Mutating a minibinder against a Burkholderiaceae transposase family protein

The target is a transposase family protein from Burkholderiaceae.

Target sequence: MTDILDLPGWSVIGARLDGNEYELEVECSAEPEACHRCGVIGRLYRHGAHPTTYRDSPIRGHTVRLLVKVRRYKCRDCGETFRQKLNGIRDDRHMTDRCVDFIQKQCLLQTFVNIADTVGCDEKTVRTLAAEHIAHVDGG

Starting binder sequence: NNRKREDRYDRAKFQAKYMYIFIKKLLKEIKDEKKRKKVRKFLRILKRILKKFKKGENEEAFREFMRFLREFREFILSQ

Folding the sequences together gives this model.
Amino acid sequence: MTDILDLPGWSVIGARLDGNEYELEVECSAEPEACHRCGVIGRLYRHGAHPTTYRDSPIRGHTVRLLVKVRRYKCRDCGETFRQKLNGIRDDRHMTDRCVDFIQKQCLLQTFVNIADTVGCDEKTVRTLAAEHIAHVDGG
Amino acid sequence: NNRKREDRYDRAKFQAKYMYIFIKKLLKEIKDEKKRKKVRKFLRILKRILKKFKKGENEEAFREFMRFLREFREFILSQ
């Protein structure tokens, strides 16, 4: 059926358990069709990749880190380079969207310290995401 | 050690403030009167806890917050 990650647009290439943490090598299937700068279609090519990591929701008590080589693309016409768009990612937090959602929901159920330990993030991040959650509810 | 103790009081106080604000906003969306009454009770408990933190009654406020968190979790999970 689906792989253990179960994240739309992503697939698991490799996995290992390092202590209490799952390290998942993953790949995002998204491909750009048009240049983001000039709009030309069919003139993009892969121009390198950069490794980065993202925090995902815990799996059965283990923290989860996604290891991804984020593709870069270059336009043959205008020379613009840009990074692959990653589905379901909050780049400003280095987290999946569902990890952010998990943290925010847990903030009503357990201590911030325990949430931070469970996810593998800094308690300050938990606090910041809680404040963000309030803003979203208020805006509704 | 006093630093560790003060750190946990600051964390509990911050989370209590967060929960008070968030639960108060959620109350606006709850229509069942029995649930509304229980949520108001939880808000009164949080207000009392925050008042104790303001007065410097940190250990008492901390113990009350940890009890509140357990009770509120049980309430949420039973819904």
């Amino acid at each position: 059926m689906t792989d253990i990650l179960d994240l739309p647009g992503w697939s698991v290439i490799g996995a290992r358990l390092d202590g209490n943490e799952y390290e998942l090598e993953v790949e995002c299937s998204a491909e750009p069709e048009a240049c983001h700068r000039c709009g030309v279609i069919g003139r993009l090519y892969r121009h390198g990749a950069h490794p980065t990591t993202y925090r995902d929701s815990p799996i059965r008590g283990h923290t989860v880190r996604l290891l991804v080589k984020v593709r870069r693309y270059k336009c043959r016409d205008c020379g613009e380079t840009f990074r692959q768009k990653l589905n379901g990612i909050r780049d400003d937090r280095h987290m999946t969207d569902r990890c952010v959602d998990f943290i925010q929901k847990q903030c009503l159920l357990q201590t911030f310290v325990n949430i931070a330990d469970t996810v593998g993030c800094d308690e300050k991040t938990v606090r910041t995401l809680a404040a963000e959650h309030i803003a979203h509810v208020d805006g509704g | 050690n006093n630093r560790k103790r003060e750190d946990r009081y600051d964390r509990a106080k911050f989370q209590a403030k967060y929960m008070y604000i968030f639960i108060k906003k959620l109350l606006k969306e709850i229509k069942d009167e029995k649930k509304r009454k229980k949520v108001r009770k939880f808000l009164r408990i949080l207000k009392r806890i925050l008042k104790k933190f303001k007065k410097g009654e940190n250990e008492e406020a901390f113990r009350e917050f940890m009890r509140f968190l357990r009770e509120f979790r049980e309430f949420i999970l039973s819904q």

All structures and binding effects described here are computed predictions; none come from measurements.

With p.Phe14Met, p.Tyr18Phe and p.Phe22Tyr, all in its first helix, the binder is expected to bind far less tightly. Met14 still lies against target Phe112 and Arg127, and Phe18 trades target Phe112 for Leu108 and His133. Tyr22 keeps target Leu108 but loses His133, Ile134 and Val137, perhaps because its hydroxyl fits poorly on this largely nonpolar patch. Binder Arg11 also ends up near the like-charged target Arg127. No one mutation can be blamed, and the starting design remains the baseline.

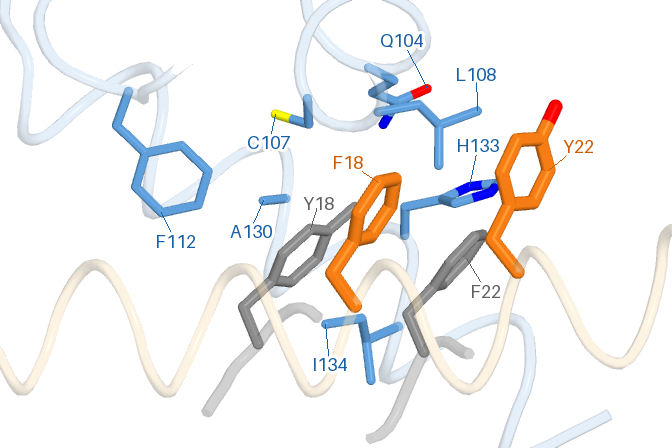
Close-up of p.Tyr18Phe and p.Phe22Tyr near target Leu108, Phe112, His133 and Ile134, with old side chains in gray, new ones in orange and target residues in blue. Each close-up shows one of several predicted models, with close polar atoms joined by dashes; some don't hold up in repeat predictions, and the text doesn't count them.

Introducing p.Phe22Ser leaves the predicted affinity about where it was. Phe22 covers target Leu108, His133, Ile134 and Val137, whereas serine only grazes Leu108, and binder Lys25 stops resting against target Asp138. That so much contact can go suggests the ring contributes little overall. The baseline stands.

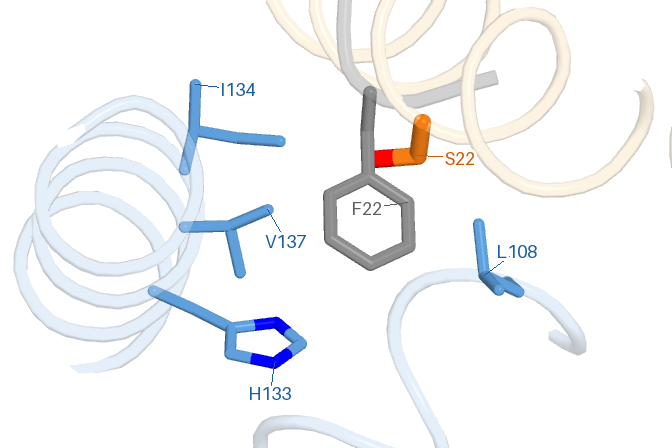
Position 22 with p.Phe22Ser, beside target Leu108, His133, Ile134 and Val137.

If p.Phe22Val is introduced, binding is predicted to improve. Valine keeps target Leu108 and His133, though Lys25 again loses its packing with target Asp138. One helical turn away, binder Tyr18 now reaches target Leu108 and hydrogen-bonds to His133 and the backbone of Gln104. A compact side chain probably lets the tyrosine settle while supplying nonpolar contact that serine cannot. This becomes the baseline.

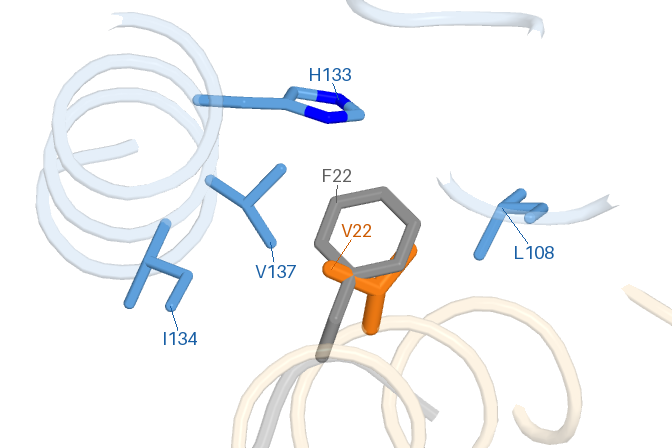
Position 22 with p.Phe22Val, beside target Leu108, His133, Ile134 and Val137.

Consider p.Arg11Gly, p.Phe14Leu and p.Val22Ile together. Relative to the baseline, the computed affinity rises. Gly11 gives up the arginine's contacts with target Val113 and Glu123, Leu14 takes over the ring's place against target Phe112 and Arg127, and Ile22 rests on target Leu108. Binder Asp7 now forms a salt bridge and a backbone hydrogen bond with target Arg127, despite lying near the acidic Glu123. Removing a long, positive neighbour may make room for that pairing, but the credit cannot be divided. All three mutations are carried forward.

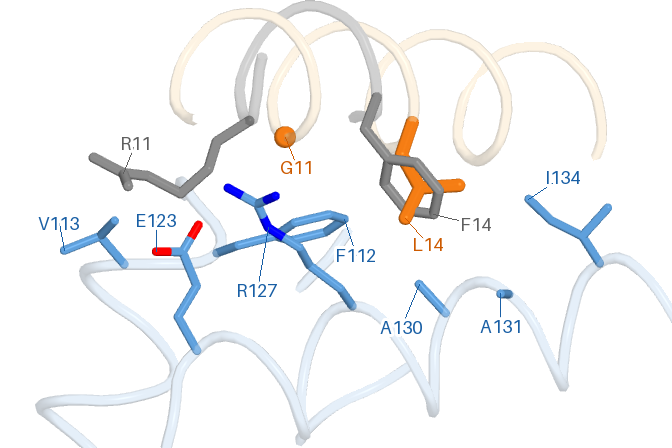
The p.Phe14Leu and p.Arg11Gly sites, with target Phe112, Val113, Glu123 and Arg127.

With p.Tyr18Phe, p.Ile22Leu and p.Leu26Met, the binder is expected to bind about as tightly. Lacking a hydroxyl, Phe18 loses the hydrogen bonds to target Gln104 and His133 and shifts toward Phe112 and Ala131. Leu22 spreads across target Leu108, His133 and Ile134, binder Phe72 gains Leu108, and position 26 stays marginal. The added nonpolar contact may offset the lost bonds. The baseline is unchanged.

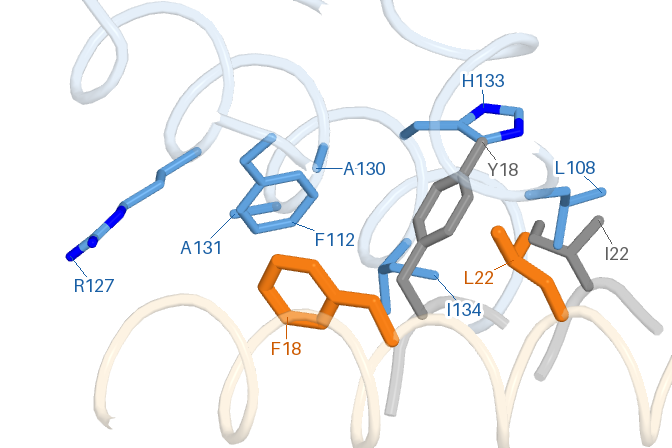
The p.Tyr18Phe and p.Ile22Leu sites, with target Leu108, Phe112, Ala131, His133 and Ile134.

Introducing p.Ile21Val and p.Phe72Tyr raises the predicted affinity. The shorter Val21 moves from target Ile134 to Val137, and binder Lys17 takes up Ile134, so both nonpolar side chains are covered. In the third helix, Tyr72 only skims target Leu108, as phenylalanine did, while binder Gln15 loses its hydrogen bond to the backbone of target Phe112. The rearranged packing may explain the gain, though neither mutation is tested alone. Both join the baseline.

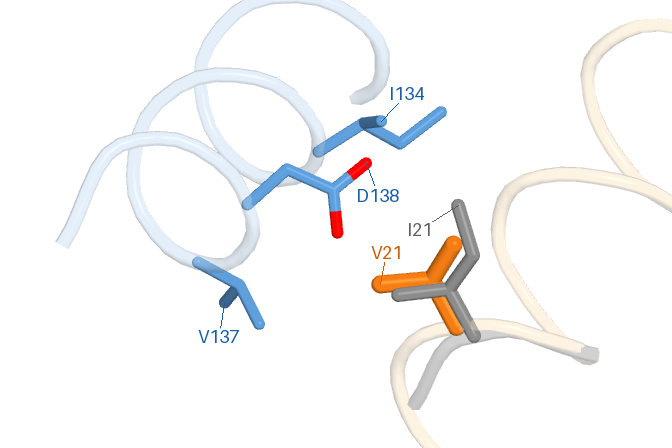
Position 21 with p.Ile21Val, beside target Ile134, Val137 and Asp138.

If p.Lys4Glu, p.Glu71Asp and p.Arg73Ser are introduced, predicted binding stays about the same. Binder positions 4 and 71 make no lasting contact with the target before or after. Ser73 touches target Leu109 as arginine did, so the long charged side chain seems unnecessary. None is kept.

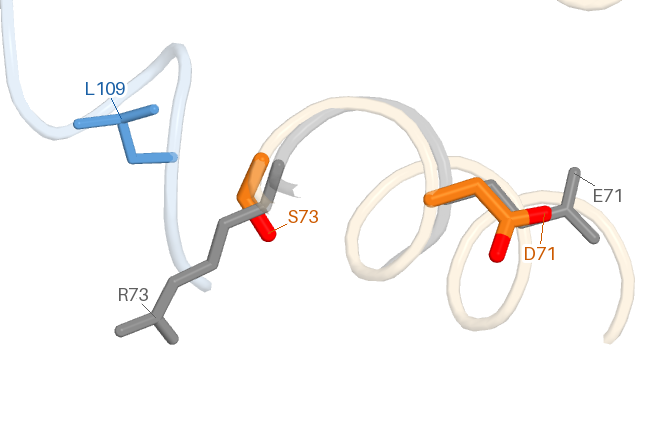
The p.Arg73Ser and p.Glu71Asp sites, with target Leu109.

The next round combines p.Asp10Asn, p.Gln15Asn and p.Phe72Tyr's replacement by asparagine, p.Tyr72Asn. The modelled affinity falls. Gln15 hydrogen-bonds to the backbone of target Cys107 and Gln110; asparagine, one carbon shorter, keeps the Gln110 bond but misses Cys107. Position 10 stays at the fringe of target Arg127. Asn72 leaves the target altogether, and binder Leu69 and Arg73 both lose target Leu109, with Leu69 also losing Thr111. Shorter reach or a loosened third helix could each be responsible. The baseline holds.

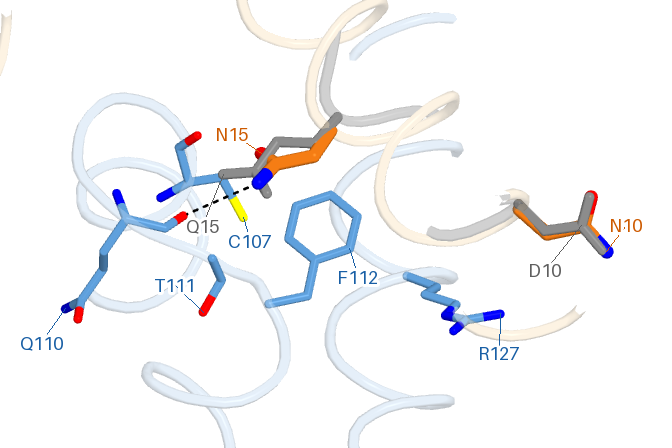
The p.Gln15Asn and p.Asp10Asn sites, with target Cys107, Gln110, Phe112 and Arg127.

With p.Leu14Tyr, the binder is expected to bind far less tightly. Tyrosine meets the same target residues, Phe112 and Arg127, but binder Asp7 loses its salt bridge and hydrogen bond to Arg127. Binder Asp10 pairs with that arginine instead, and Gln15 gains target Thr111 and the Phe112 backbone, apparently without making up the loss. The bulky polar ring probably disturbs the arrangement around the arginine. Leu14 stays.

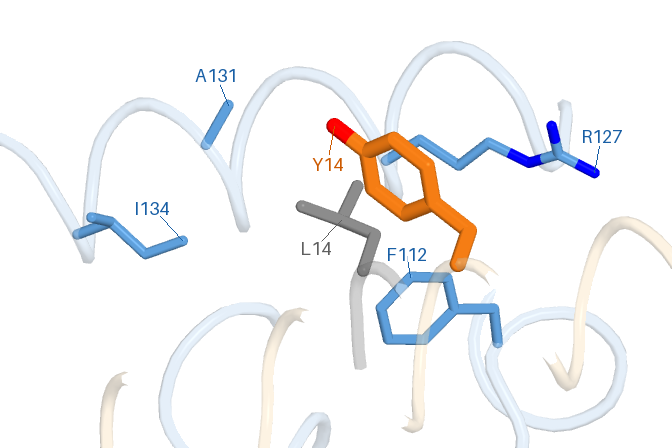
Position 14 with p.Leu14Tyr, beside target Phe112, Arg127, Ala131 and Ile134.

Introducing p.Lys17Leu and p.Arg73Ser has little effect on the predicted affinity. Leu17 lies against target Ile134 just as lysine did, suggesting that lysine's hydrocarbon stem already does the job. Ser73 again keeps target Leu109. The baseline is retained.

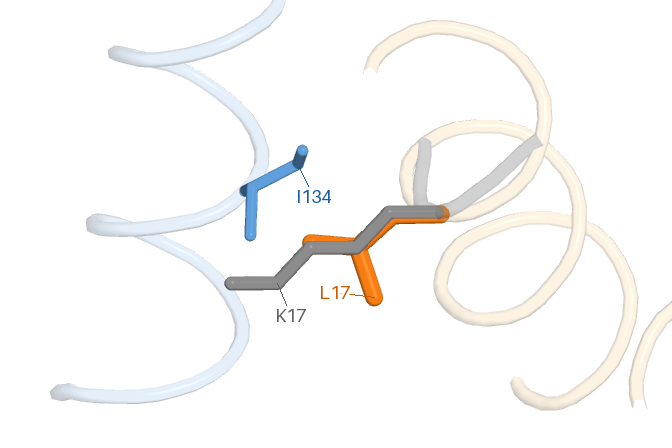
Position 17 with p.Lys17Leu, beside target Ile134.

If p.Leu14Ile is introduced, binding is predicted to weaken. Isoleucine holds target Phe112 but loses Arg127, and binder Lys17 comes off target Ile134, although Gln15 regains its bond to the Phe112 backbone. The two isomers are equally large, so shape is the likely cause: branching next to the backbone seems to suit this site less well. Leucine remains.

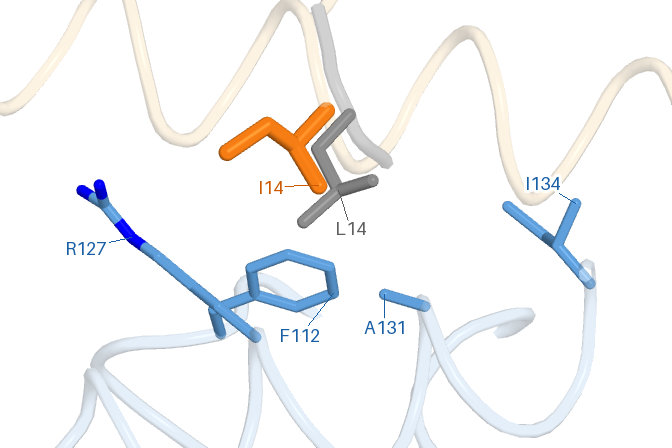
Position 14 with p.Leu14Ile, beside target Phe112, Arg127, Ala131 and Ile134.

Consider p.Asp7Gly with p.Ile23Gln. The computed affinity drops far below the baseline's. Gly7 escapes the repulsion from target Glu123 but loses both the salt bridge and the hydrogen bond to Arg127. Gln23 gives up a faint contact with target Leu108, and binder Ile22 slips off target His133. The lost charge pair is the likeliest cause, though glycine may also loosen the helix and the second mutation may contribute. Neither is adopted.

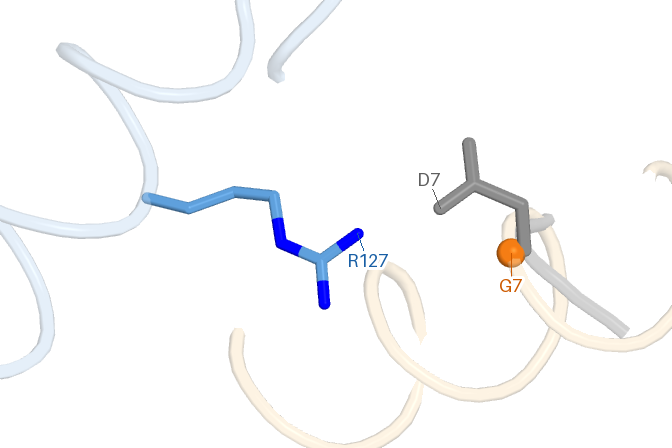
Position 7 with p.Asp7Gly, beside target Arg127.

With p.Arg3Ala and p.Phe65His, the binder is expected to bind about as tightly. Neither position, in the first and third helices respectively, engages the target consistently with either side chain, which fits the neutral result. The baseline carries on.

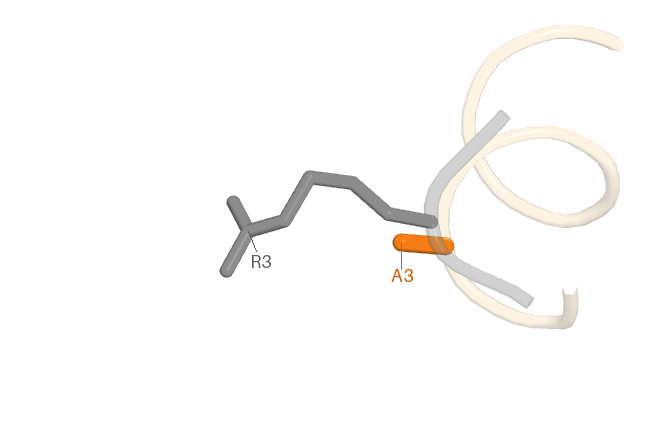
Position 3 with p.Arg3Ala, where no target residue is close enough to be drawn.

Introducing p.Gln15Asp and p.Ile22Val lowers the predicted affinity, and the binder adopts a different pose. Asp15 bonds to the backbone of target Phe112 rather than Cys107 and Gln110, and brings a negative charge near target Glu123. Val22 now meets target Ala131 and Ile134 instead of Leu108 and His133. Since valine served well earlier, aspartate is the stronger suspect: unlike glutamine, its side chain cannot donate hydrogen bonds to backbone carbonyls. Both mutations are dropped.

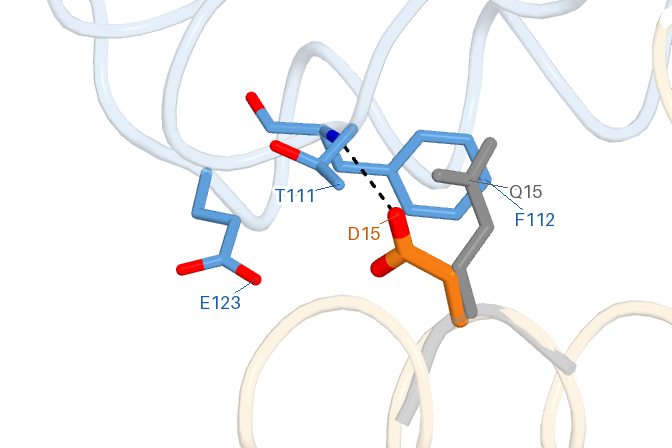
The p.Gln15Asp site with target Thr111, Phe112 and Glu123, the old binder laid onto the new pose.

If p.Met19Phe and p.Met66Ile are introduced, binding is predicted to weaken greatly. Phe19 still meets target Leu108, while Ile66, in the third helix, nearly loses target Thr111. Farther away, the salt bridge from binder Asp7 breaks, and binder Lys17 and Val21 lose target Ile134 and Val137. Replacing flexible methionines with stiffer side chains may change how the whole binder sits, though their effects cannot be separated. Both methionines stay.

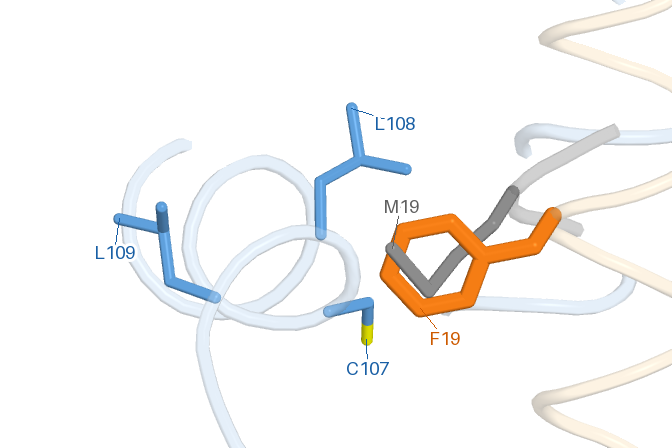
Position 19 with p.Met19Phe, beside target Cys107, Leu108 and Leu109.

Consider p.Gln15Trp alone. Relative to the baseline, the modelled affinity is lower. Tryptophan keeps a hydrogen bond to the backbone of target Cys107 and lies along Gln110, Thr111 and Phe112, but the bond to Gln110 goes. Although binder Ile22 gains target Val137, binder Met19, Met66 and Leu69 lose target Leu108, Thr111 and Leu109, respectively. The large ring seems to prop its neighbours away from the surface. Gln15 is kept.

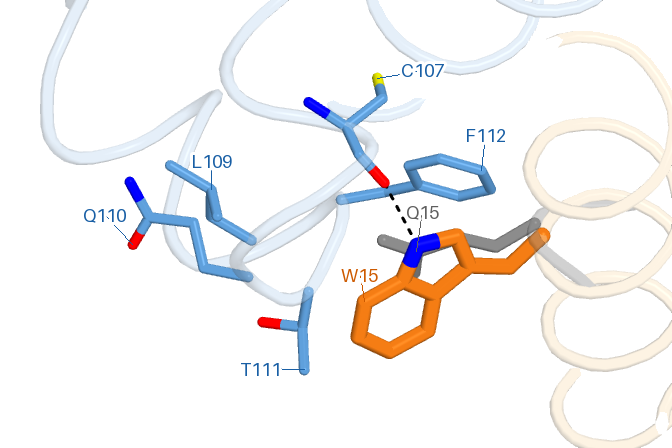
Position 15 with p.Gln15Trp, beside target Cys107, Leu109, Gln110, Thr111 and Phe112.

With p.Asp7Lys, p.Tyr18Phe and p.Lys25Leu, the binder is expected to bind less tightly. Lys7 puts a positive charge where aspartate paired with target Arg127, and hardly reaches it. Phe18 keeps the tyrosine's packing but not its bonds to target Gln104 and His133. Leu25 gains target Val137 as binder Val21 loses it. Since Phe18 was tolerated in one earlier combination, the charge reversal may matter more. The baseline is unchanged.

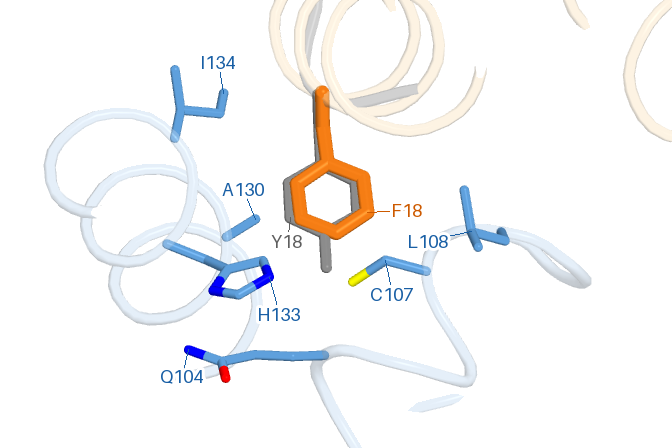
Position 18 with p.Tyr18Phe, beside target Gln104, Cys107, Leu108, His133 and Ile134.

Introducing p.Lys17Trp keeps the predicted affinity about the same. Tryptophan rests on target Ile134, as lysine and leucine do, and its extra bulk finds no new partner. It is not adopted.

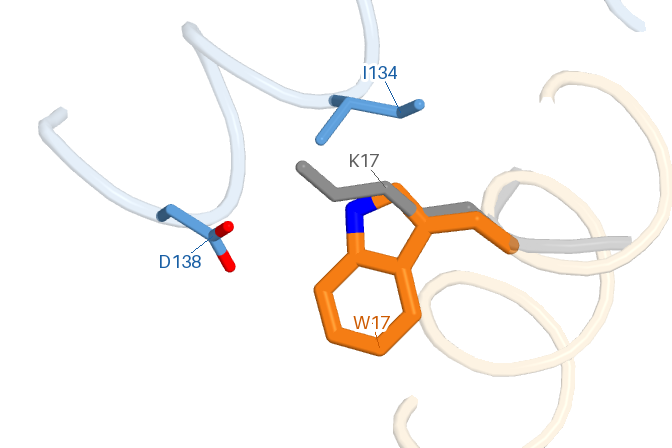
Position 17 with p.Lys17Trp, beside target Ile134 and Asp138.

The best design is therefore the baseline from round six, which differs from the start by p.Arg11Gly, p.Phe14Leu, p.Ile21Val, p.Phe22Ile and p.Phe72Tyr. It is predicted to bind far better than the starting binder, and its interface is modelled with confidence.

Final binder sequence: NNRKREDRYDGAKLQAKYMYVIIKKLLKEIKDEKKRKKVRKFLRILKRILKKFKKGENEEAFREFMRFLREYREFILSQ

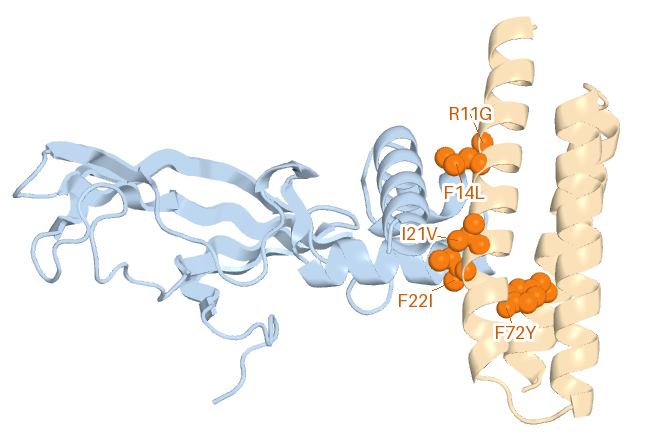
The whole final complex, with the target in pale blue, the binder in pale orange and the side chains that differ from the start as orange spheres.

For this target, the predictions favor a first helix with well-placed polar anchors among modestly sized nonpolar side chains. Binder position 7 should be an aspartate that pairs with target Arg127, with leucine at 14 against target Phe112 and Arg127; glycine at 11 accompanies this arrangement. Position 15 prefers glutamine, which reaches the backbone of target Cys107 and Gln110. Tyrosine at 18 covers the surface from target Cys107 and Leu108 to Ile134 and bonds to Gln104 and His133, though its hydroxyl is never tested alone. Valine at 21 and valine or isoleucine at 22 suit target Val137, Leu108 and His133. Met19 covers target Leu108, while Met66, Leu69 and Ile76 in the third helix cover the stretch from target Leu109 to Thr111.

Binder positions 17 and 73 are permissive, and changes away from the interface make little predicted difference. The predictions argue against tyrosine or isoleucine at 14 and tryptophan at 15. Less directly, because the mutations come in groups, they also argue against removing or reversing the charge at 7, shortening Gln15, putting tyrosine at 22, and stiffening both methionines. A larger side chain is no advantage in itself here, particularly when it costs its neighbours their contacts.